# Antibody replacements at the surface of a Parabacteroides DUF4248 protein

The antibody Fv studied here covers two neighbouring patches of a DUF4248 domain-containing protein from Parabacteroides. The heavy chain (HC) lies over the last helix and acidic tail, while the light chain (LC) meets a middle helix bearing exposed aromatic rings. Every structure and binding outcome below is a computational prediction, not a measurement.

Target sequence: MKPTTYSMKELSAMYFPHSSIRSAGVQLKRWFVYNKPLMQALTDAGYYNGQKILTPKQVTLVFDYLGEP

Starting design: VH: QVQLQESGPGLVAPSQSLSITCTVSGFDRELSSVNWVRQPPGKGLEWLGMISRYGRKYYNSALKSRLSISKDNSKSQVFLKMNSLHTDDTARYYCARGRGNQFPYWGQGTTVTVSS VL: DIVLTQSPASLSASVGETVTITCRASGNIDIMVAWYQQKQGKSPQLLVYYADDLHDGVPSRFSGSGSGTQYSLKINSLQPDDFGSYYCQHITQIPFTFGGGTKLEIK

A model of the two together, with the target as the first chain:
């Protein structure tokens, strides 16, 4: 399996295709906050508040914990 | 069209182990995440665990000590093993494919009866 | 673990009626809710993603709504095929628990 980078904007649009870009981004950030195991795993992988482009490892963690969009 | 089919032992004695195979068809090149859910007779649904497309495994903490999930991508198969069976483990066992951990695709399920 | 409490546990209704089933979460689940229908002897079938998005092929007389900890499934103009059991599920974090179910019976 080859991991891929995605921006936060790209991921948000993948999860919330019927929302505006701004609303989708707010919602995805809220989901990160509510999923504490995910947030811990992301933080251990170097995620920081305001990060715009996720590393391949961070993307795999998002897809594992939130499910594939 | 994605299809899932469970294959299991039917009847198993207490204290033994259960092994169920989920065969997935309709995938392109690699398995998406697969979840295991069970339903005791006349009761509700219980999520057991999952294996992600990246091979990481996640379990219901109440059952984690007894569960093992694995997969073989080349055969499009996912495996559930449960040890130390009790009669309370009698249920219909399903595999399901997620979209955002919501399940649009379910197998027909296989009934496992744990009885002496 | 987040506990989902469905209400009512059972109800009887006639063809053509409108019914509402509720799902209350013990913690904020923020639209991370799915709804399933299960007919007797069959596998569950997904009706609603993310609180209010209908799965492909689901009739528009089904609708989902809610926010925070309170969610509902509404079925307008009940048809004979709608009788069965309904489950909500949260997807906030593992374990992805289900509600206890609502059995919908023909009156």
């Amino acid at each position: 399996m080859k991991p891929t980078t995605y921006s936060m904007k790209e991921l948000s649009a993948m999860y919330f295709p019927h929302s505006s870009i701004r609303s989708a981004g707010v919602q995805l950030k809220r989901w990160f906050v509510y999923n504490k195991p995910l947030m811990q795993a992301l933080t251990d992988a170097g995620y920081y508040n305001g990060q715009k482009i996720l590393t391949p490892k961070q993307v795999t963690l998002v897809f594992d914990y939130l499910g594939e969009p | 069209q994605v299809q899932l089919q469970e294959s299991g032992p039917g009847l198993v004695a207490p204290s033994q182990s259960l092994s169920i195979t989920c065969t997935v068809s309709g995938f392109d090149r690699e398995l998406s995440s697969v979840n295991w859910v069970r339903q005791p007779p006349g009761k509700g649904l219980e999520w057991l665990g999952m294996i992600s497309r990246y091979g990481r495994k996640y379990y219901n903490s109440a059952l984690k000590s007894r569960l093992s999930i694995s997969k073989d991508n080349s055969k499009s198969q996912v495996f559930l093993k449960m040890n130390s069976l009790h009669t309370d483990d009698t249920a219909r066992y399903y595999c399901a494919r997620g979209r955002g951990n919501q399940f649009p695709y379910w197998g027909q399920g296989t009934t496992v009866t744990v009885s002496s | 673990d987040i506990v989902l409490t469905q209400s009512p546990a059972s109800l009887s209704a006639s063809v053509g009626e409108t019914v509402t089933i509720t799902c209350r979460a013990s913690g904020n689940i923020d639209i991370m809710v799915a709804w399933y229908q299960q007919k007797q002897g069959k596998s569950p079938q997904l009706l609603v993603y993310y609180a209010d998005d209908l799965h492909d092929g689901v009739p528009s007389r089904f609708s989902g709504s809610g926010s925070g900890t309170q969610y509902s499934l509404k079925i307008n103009s009940l048809q004979p095929d709608d009788f069965g059991s309904y489950y909500c599920q949260h997807i906030t974090q593992i374990p992805f628990t289900f509600g206890g179910g609502t059995k919908l019976e023909i009156k």

Numbering runs sequentially along each chain, without an antibody scheme. Binder residues carry HC or LC, and unprefixed residues are the target's. Each step modifies the running best, initially the starting design.

## 1. HC Ser32Ala + LC Asp53Ser + LC Thr92Glu + LC Gln93Thr

LC Thr92, in CDR-L3, rests on Tyr34 and hydrogen-bonds through its backbone to Asn35. The others make only glancing contact: HC Ser32 with Glu68, LC Asp53 with His18, and LC Gln93 with Tyr34 through Pro37.

The thing to know about this set is that it greatly weakens the predicted interaction. No reliable pose emerges. A carboxylate against Tyr34 could be costly, but no single replacement can be blamed.

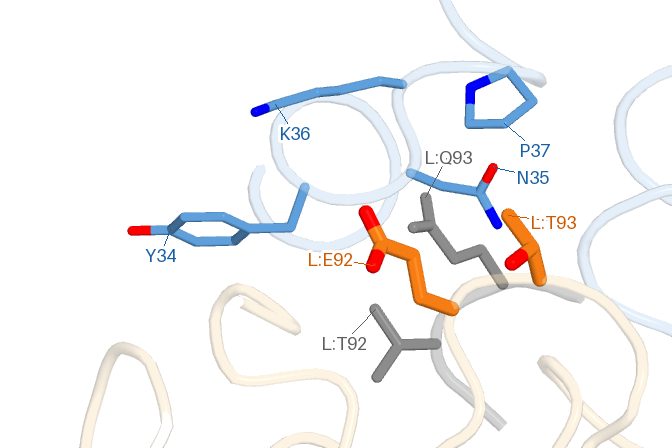
LC Thr92Glu + LC Gln93Thr near Tyr34 through Pro37, with old side chains gray, new ones orange and target residues blue. Only one of the repeated predictions is pictured each time, with dashes for its possible hydrogen bonds; the description keeps to bonds found in a majority of the models.

## 2. LC Asp30Asn

LC Asp30, in CDR-L1, forms a salt bridge with Arg30, hydrogen-bonds to Gln27 and, through its backbone, to Trp31, and leans on Tyr34.

Were the binder to take on this replacement, the predicted result would be a loss of binding. The pose becomes uncertain. Asparagine keeps the size but drops the charge, suggesting that the salt bridge matters.

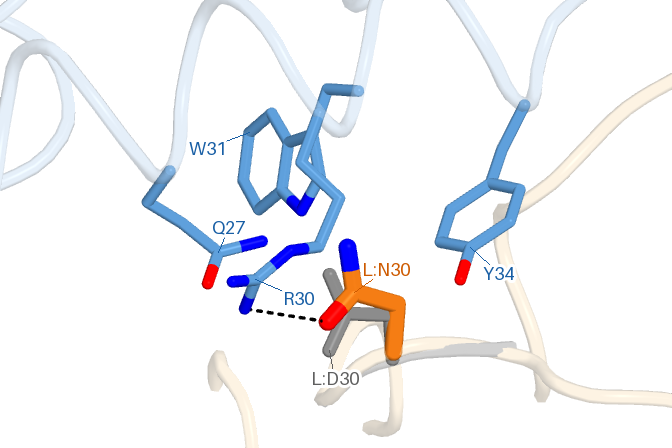
LC Asp30Asn with Gln27, Arg30, Trp31 and Tyr34.

## 3. LC Ile94Phe

LC Ile94, in CDR-L3, has no lasting contact with the target.

With this variant, predicted affinity roughly matches the running best. The ring reaches Tyr65, but HC Ser33 loses its hydrogen bonds to Glu68 and LC Ile31 leaves Gln27, perhaps cancelling the gain.

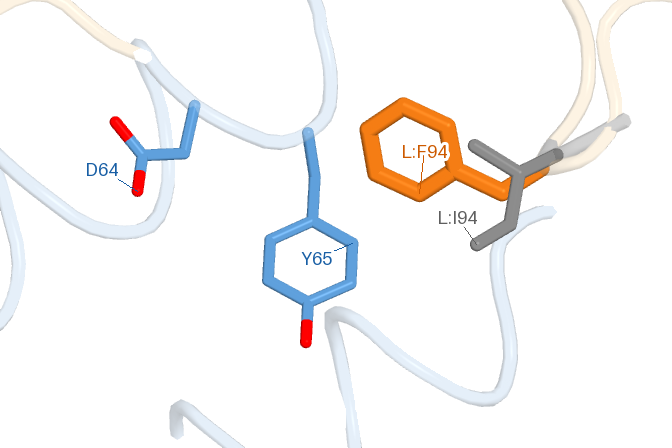
LC Ile94Phe beside Asp64 and Tyr65.

## 4. HC Tyr54Arg

HC Tyr54, in CDR-H2, lies against Met1, Thr60 and Phe63.

What this variant does to predicted binding is reduce it sharply. There is no dependable pose to inspect. A positive charge may suit this largely nonpolar patch poorly, especially with HC Arg53 and HC Arg56 close by.

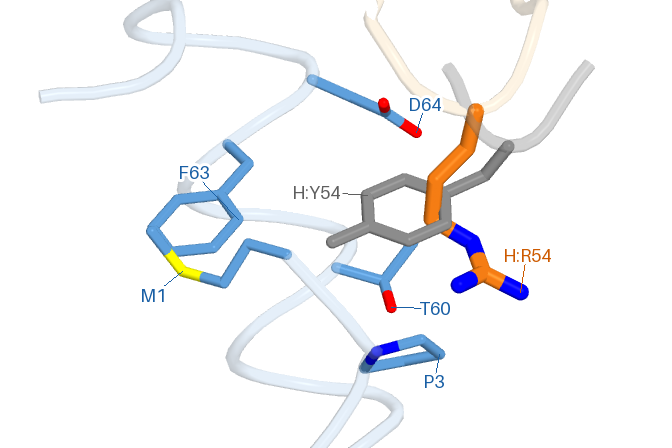
HC Tyr54Arg with Met1, Pro3, Thr60, Phe63 and Asp64.

## 5. HC Tyr58Phe + LC Asp53Glu

HC Tyr58, in CDR-H2, hydrogen-bonds to Asp64 and packs against it and Tyr65. LC Asp53, in CDR-L2, only grazes His18.

This pair is predicted to strengthen the interaction and becomes the running best. HC Phe58 keeps the packing without the hydrogen bond, and LC Glu53 remains peripheral. HC Arg56 trades its bonds to Thr60 for packing on Asp64 and Tyr65, while LC Gln93 settles on Asn35 and LC Asp30 loses its bond to Trp31. The hydroxyl seems dispensable, though neither replacement can be credited alone.

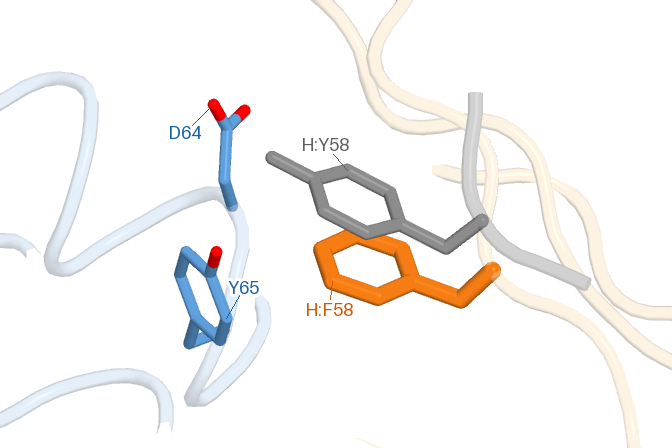
HC Tyr58Phe against Asp64 and Tyr65.

## 6. HC Asn101Asp

HC Asn101, in CDR-H3, hydrogen-bonds to the backbone of Tyr65 and Leu66, where the last helix ends.

Were the binder to adopt aspartate, a large loss of binding would be expected. No trustworthy pose is found. A helix end exposes carbonyl oxygens, and an amide can donate hydrogen bonds to them, whereas a carboxylate would probably be repelled.

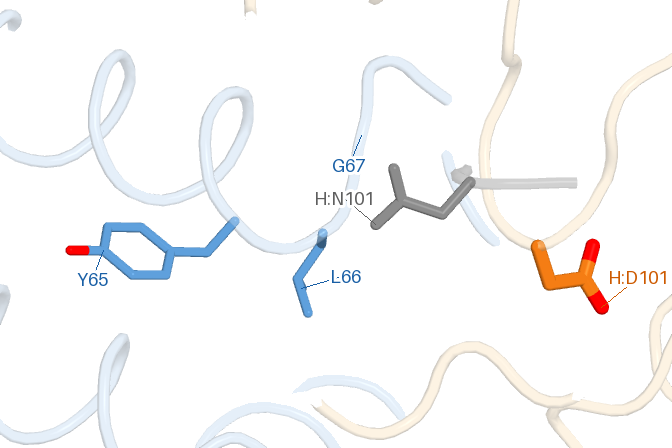
HC Asn101Asp laid onto the earlier design's pose, near Tyr65, Leu66 and Gly67.

## 7. HC Gly100Ala

HC Gly100, in CDR-H3, shares a backbone-to-backbone hydrogen bond with Glu68 in the tail.

Predicted affinity for this variant rises far above the running best, and it is carried forward. The bond survives, and the added methyl meets Tyr15. It likely fills a small gap, and may also steady the loop, since alanine allows fewer conformations than glycine.

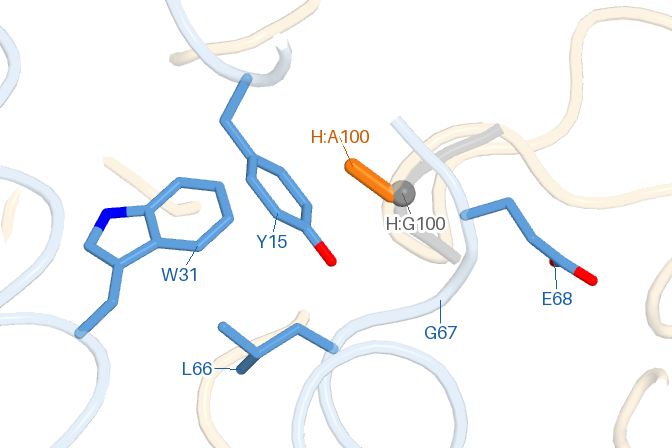
HC Gly100Ala with Tyr15, Trp31, Leu66, Gly67 and Glu68.

## 8. LC Thr92Leu

In the running best, LC Thr92 makes only its backbone hydrogen bond to Asn35.

What leucine does to modelled binding is improve it, so it stays. It packs on Tyr34, and its backbone now bonds to both Trp31 and Asn35. LC Met32 gains Phe16 and Gln27, and HC Glu30 meets Met1, although LC Asn28 stops packing on Tyr34 and LC Tyr50 on Trp31. A longer nonpolar side chain plausibly covers the Tyr34 ring better.

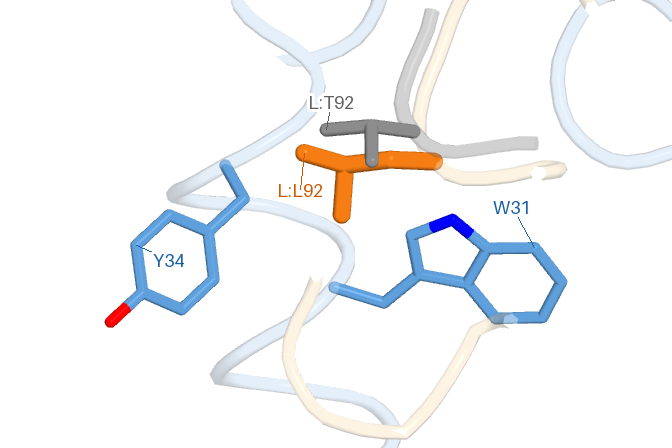
LC Thr92Leu beside Trp31 and Tyr34.

## 9. HC Glu30Asn + HC Ser32Thr + HC Asn101Gln + LC Ile91Phe

In CDR-H1, HC Glu30 touches Met1 and HC Ser32 brushes Glu68. HC Asn101 bonds to the Tyr65 and Leu66 backbone and packs on Leu66. LC Ile91, in CDR-L3, sits on Trp31.

Together these replacements weaken the predicted interaction. HC Gln101 lies against Trp31 without the helix-end bonds, HC Asn30 and LC Phe91 hold no stable contact, and HC Thr32 stays marginal. HC Ser33 also lets go of Glu68. The lost hydrogen bonds are a plausible cause, but the four effects cannot be separated.

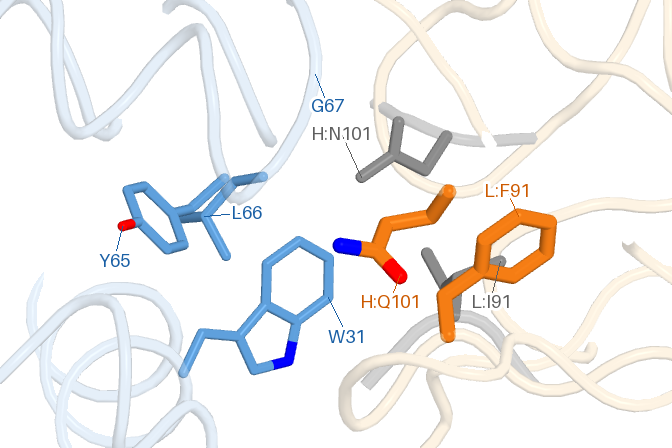
HC Asn101Gln + LC Ile91Phe with Trp31, Tyr65, Leu66 and Gly67.

## 10. HC Phe58Arg

HC Phe58 rests against Asp64 and Tyr65.

Were arginine to take its place, predicted binding would fall steeply. It hydrogen-bonds to the backbone of both residues and still touches Tyr65, but forms no salt bridge with Asp64. HC Asn101 loses its packing on Leu66, and LC Met32 on Phe16 and Gln27. The new bonds probably fail to repay replacing a rigid ring with a flexible, charged chain.

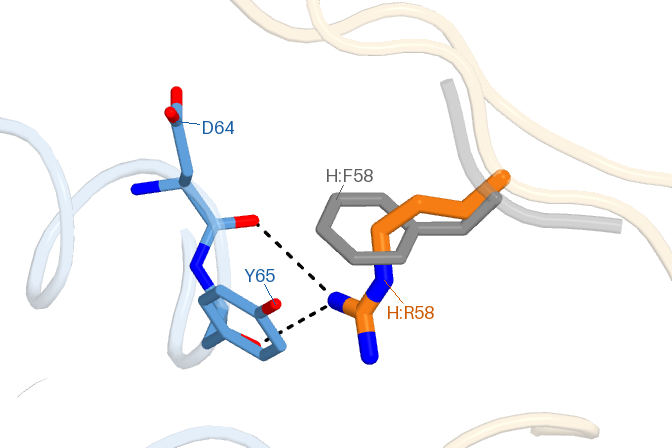
HC Phe58Arg beside Asp64 and Tyr65.

## 11. HC Tyr54Ser

HC Tyr54 now covers Met1, Pro3, Thr60 and Phe63.

The serine variant's computed affinity is about level with the running best, and it is not kept. It exchanges that packing for a hydrogen bond to Asp64, while LC Tyr50 stops packing on Tyr15. The ring thus appears replaceable, so the loss in step 4 more likely reflects arginine itself.

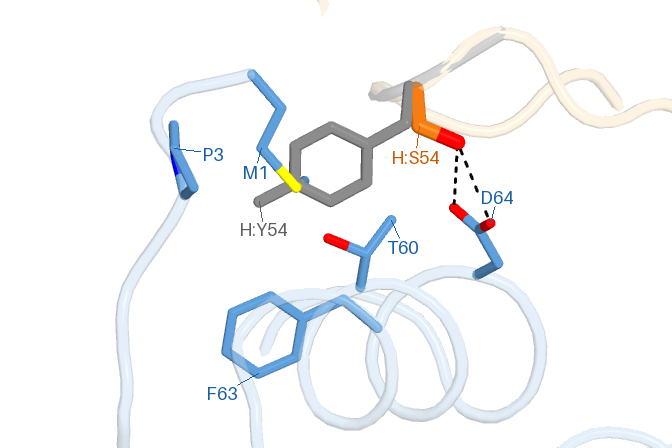
HC Tyr54Ser with Met1, Pro3, Thr60, Phe63 and Asp64.

## 12. LC Tyr50Glu

LC Tyr50, in CDR-L2, packs on Tyr15 and Phe16 and hydrogen-bonds to the Tyr15 backbone.

What this variant does to predicted binding is reduce it. Glutamate retains only Phe16, and packing by LC Met32 and HC Asn101 thins as in step 10. A carboxylate is probably a poor partner for this aromatic patch.

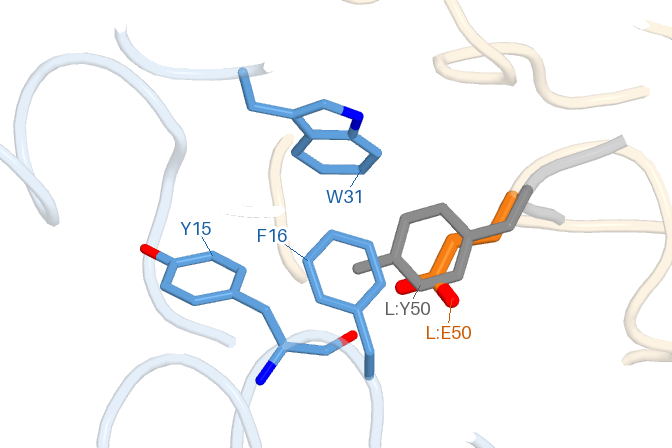
LC Tyr50Glu with Tyr15, Phe16 and Trp31.

## 13. HC Ser32Arg + LC Ile91Phe + LC Gln93Leu + LC Ile94Phe

HC Ser32 skims Glu68, LC Ile91 contacts Trp31, LC Gln93 contacts Asn35, and LC Ile94 has no regular partner.

This combination strengthens the modelled interaction and becomes the running best. HC Arg32 packs on Glu68, LC Phe91 on Trp31, LC Leu93 on Asn35 and LC Phe94 on Tyr65. HC Arg99 gains hydrogen bonds to the Met14 and Tyr15 backbone, while LC Asp30 loses a backbone bond with Gln27. Broader coverage may explain the gain, but credit belongs to the group: LC Ile94Phe alone was neutral in an earlier background.

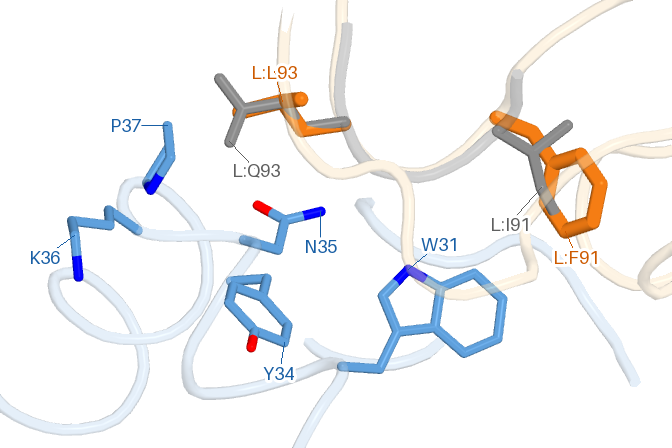
LC Gln93Leu + LC Ile91Phe with Trp31 and Tyr34 through Pro37.

## 14. LC Met32Phe

LC Met32, in CDR-L1, nestles among Phe16, Gln27 and Trp31.

Were the binder to take on phenylalanine, predicted binding would hardly change, and methionine stays. The ring keeps both aromatic partners but misses Gln27, as does the LC Asp30 hydrogen bond. Either hydrophobic side chain appears to serve.

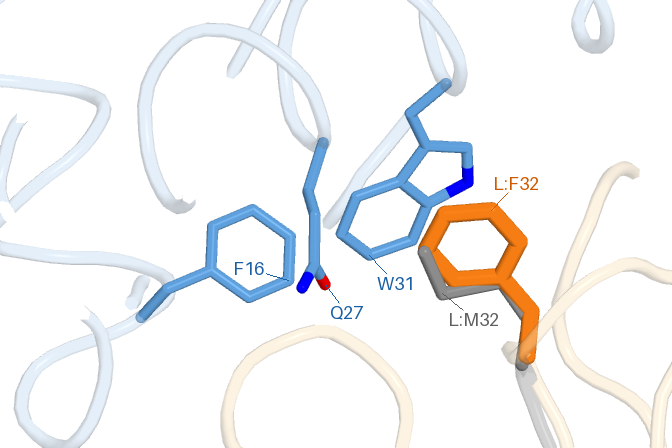
LC Met32Phe among Phe16, Gln27 and Trp31.

## 15. LC Leu93Ile

LC Leu93 lies against Asn35, in the loop after the middle helix.

This variant's expected affinity is close to the running best, which stands. Isoleucine keeps Asn35 and adds Pro37, suggesting that this edge of the site tolerates either branching pattern.

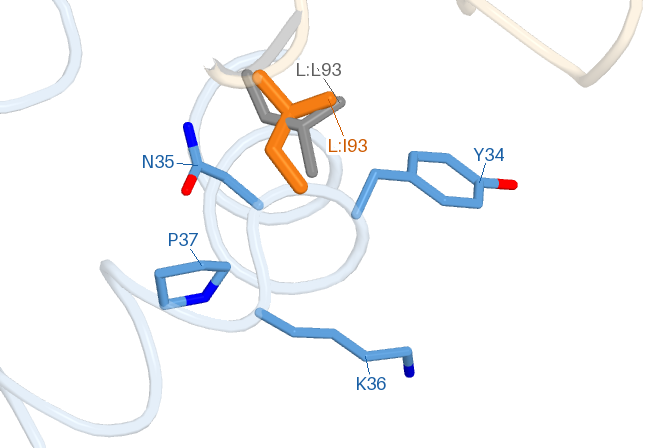
LC Leu93Ile beside Tyr34, Asn35, Lys36 and Pro37.

## 16. LC Phe94Leu

LC Phe94 packs against Tyr65.

What leucine does to predicted binding is essentially nothing, and phenylalanine is retained. The Tyr65 contact persists, so aromaticity seems optional. HC Arg99 loses its bonds to Met14 and Tyr15, and HC Asn101 its packing on Leu66, without evident cost.

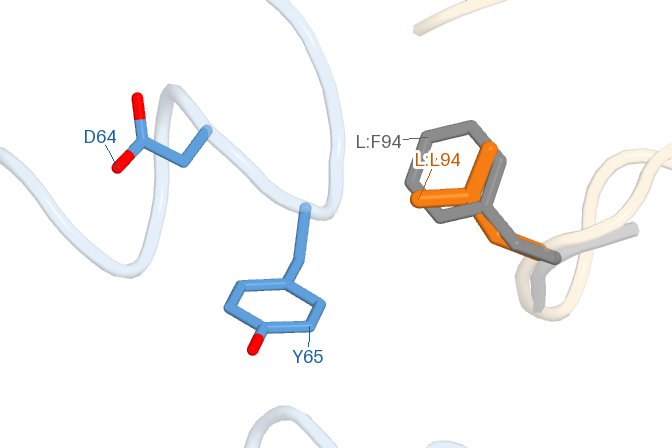
LC Phe94Leu near Asp64 and Tyr65.

## 17. HC Ser52Gln + LC Leu92Val

HC Ser52, in CDR-H2, sits against Asp64 and hydrogen-bonds to it. LC Leu92 covers Tyr34, with backbone bonds to Trp31 and Asn35.

This pair greatly weakens the predicted interaction. The pose shifts: HC Gln52 lands on Glu68, LC Val92 loses steady contact, and the CDR-H1 hold on Glu68 loosens despite new contacts with the tail. Glutamine may be too long for its place, valine too short, or both.

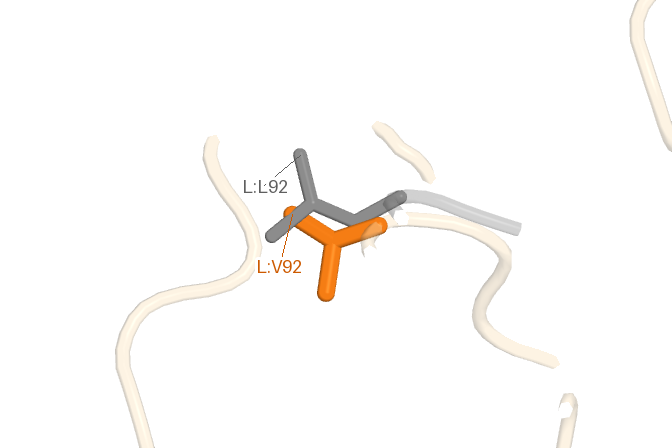
LC Leu92Val, with the old binder laid onto the new pose and no target residue close enough to draw.

## 18. LC Tyr50Phe

LC Tyr50 still lies on Tyr15 and Phe16, bonded to the Tyr15 backbone.

Were the binder to take on this replacement, predicted binding would stay about the same, so tyrosine remains. Phenylalanine packs on Phe16 and Trp31 without the hydrogen bond. HC Arg99 loses its bonds to Met14 and Tyr15, and LC Met32 leaves Phe16. Together with step 12, this suggests that the ring matters more than its hydroxyl.

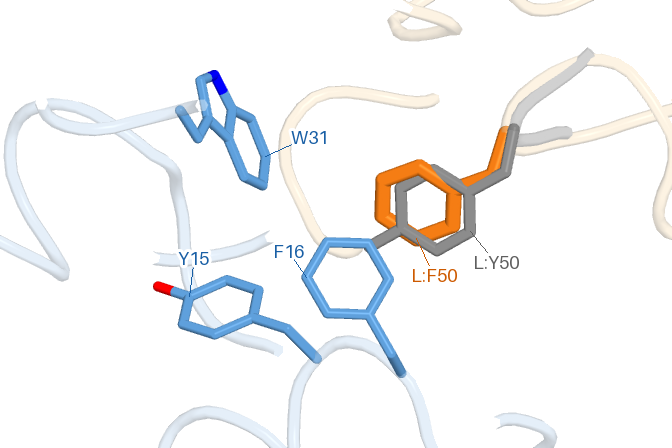
LC Tyr50Phe with Tyr15, Phe16 and Trp31.

## The overall best design

The design from step 13 is the overall best, with a confidently modelled interface and much stronger predicted binding than the start. It carries HC Ser32Arg + HC Tyr58Phe + HC Gly100Ala + LC Asp53Glu + LC Ile91Phe + LC Thr92Leu + LC Gln93Leu + LC Ile94Phe.

Final design: VH: QVQLQESGPGLVAPSQSLSITCTVSGFDRELRSVNWVRQPPGKGLEWLGMISRYGRKFYNSALKSRLSISKDNSKSQVFLKMNSLHTDDTARYYCARGRANQFPYWGQGTTVTVSS VL: DIVLTQSPASLSASVGETVTITCRASGNIDIMVAWYQQKQGKSPQLLVYYADELHDGVPSRFSGSGSGTQYSLKINSLQPDDFGSYYCQHFLLFPFTFGGGTKLEIK

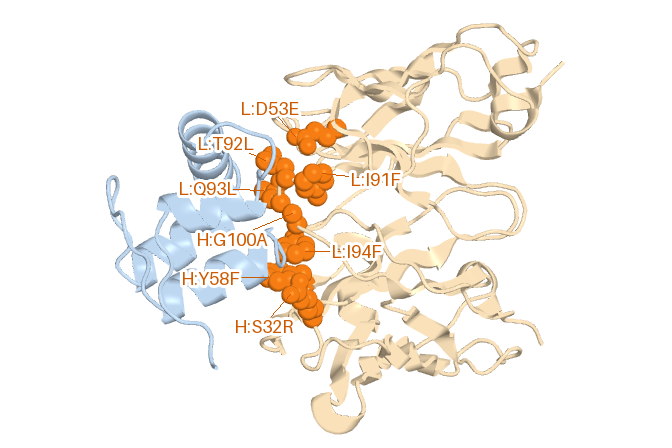
The whole final complex, with the target pale blue, the binder pale orange and side chains that differ from the start as orange spheres.

## What this target wants from a binder

Along the last helix and tail, the predictions favor alanine at HC 100 against Tyr15, asparagine at HC 101 for the helix-end backbone, and a ring at HC 58 over Asp64 and Tyr65. The favored design also holds Asp64 with HC Ser52 and HC Arg56, and Glu68 with HC Ser33 and the HC Ala100 backbone.

On the light-chain side, they favor aspartate at LC 30 opposite Arg30, leucine at LC 92 on Tyr34, and a ring at LC 50 beside Phe16. LC 32, LC 93 and LC 94 each accept more than one hydrophobic side chain, and HC 54 accepts tyrosine or serine.

The predictions disfavor neutralizing LC Asp30, placing an acid at HC 101 or LC 50, and combining HC Ser52Gln with LC Leu92Val. They also disfavor arginine at HC 54 or HC 58, even with the acidic Asp64 nearby.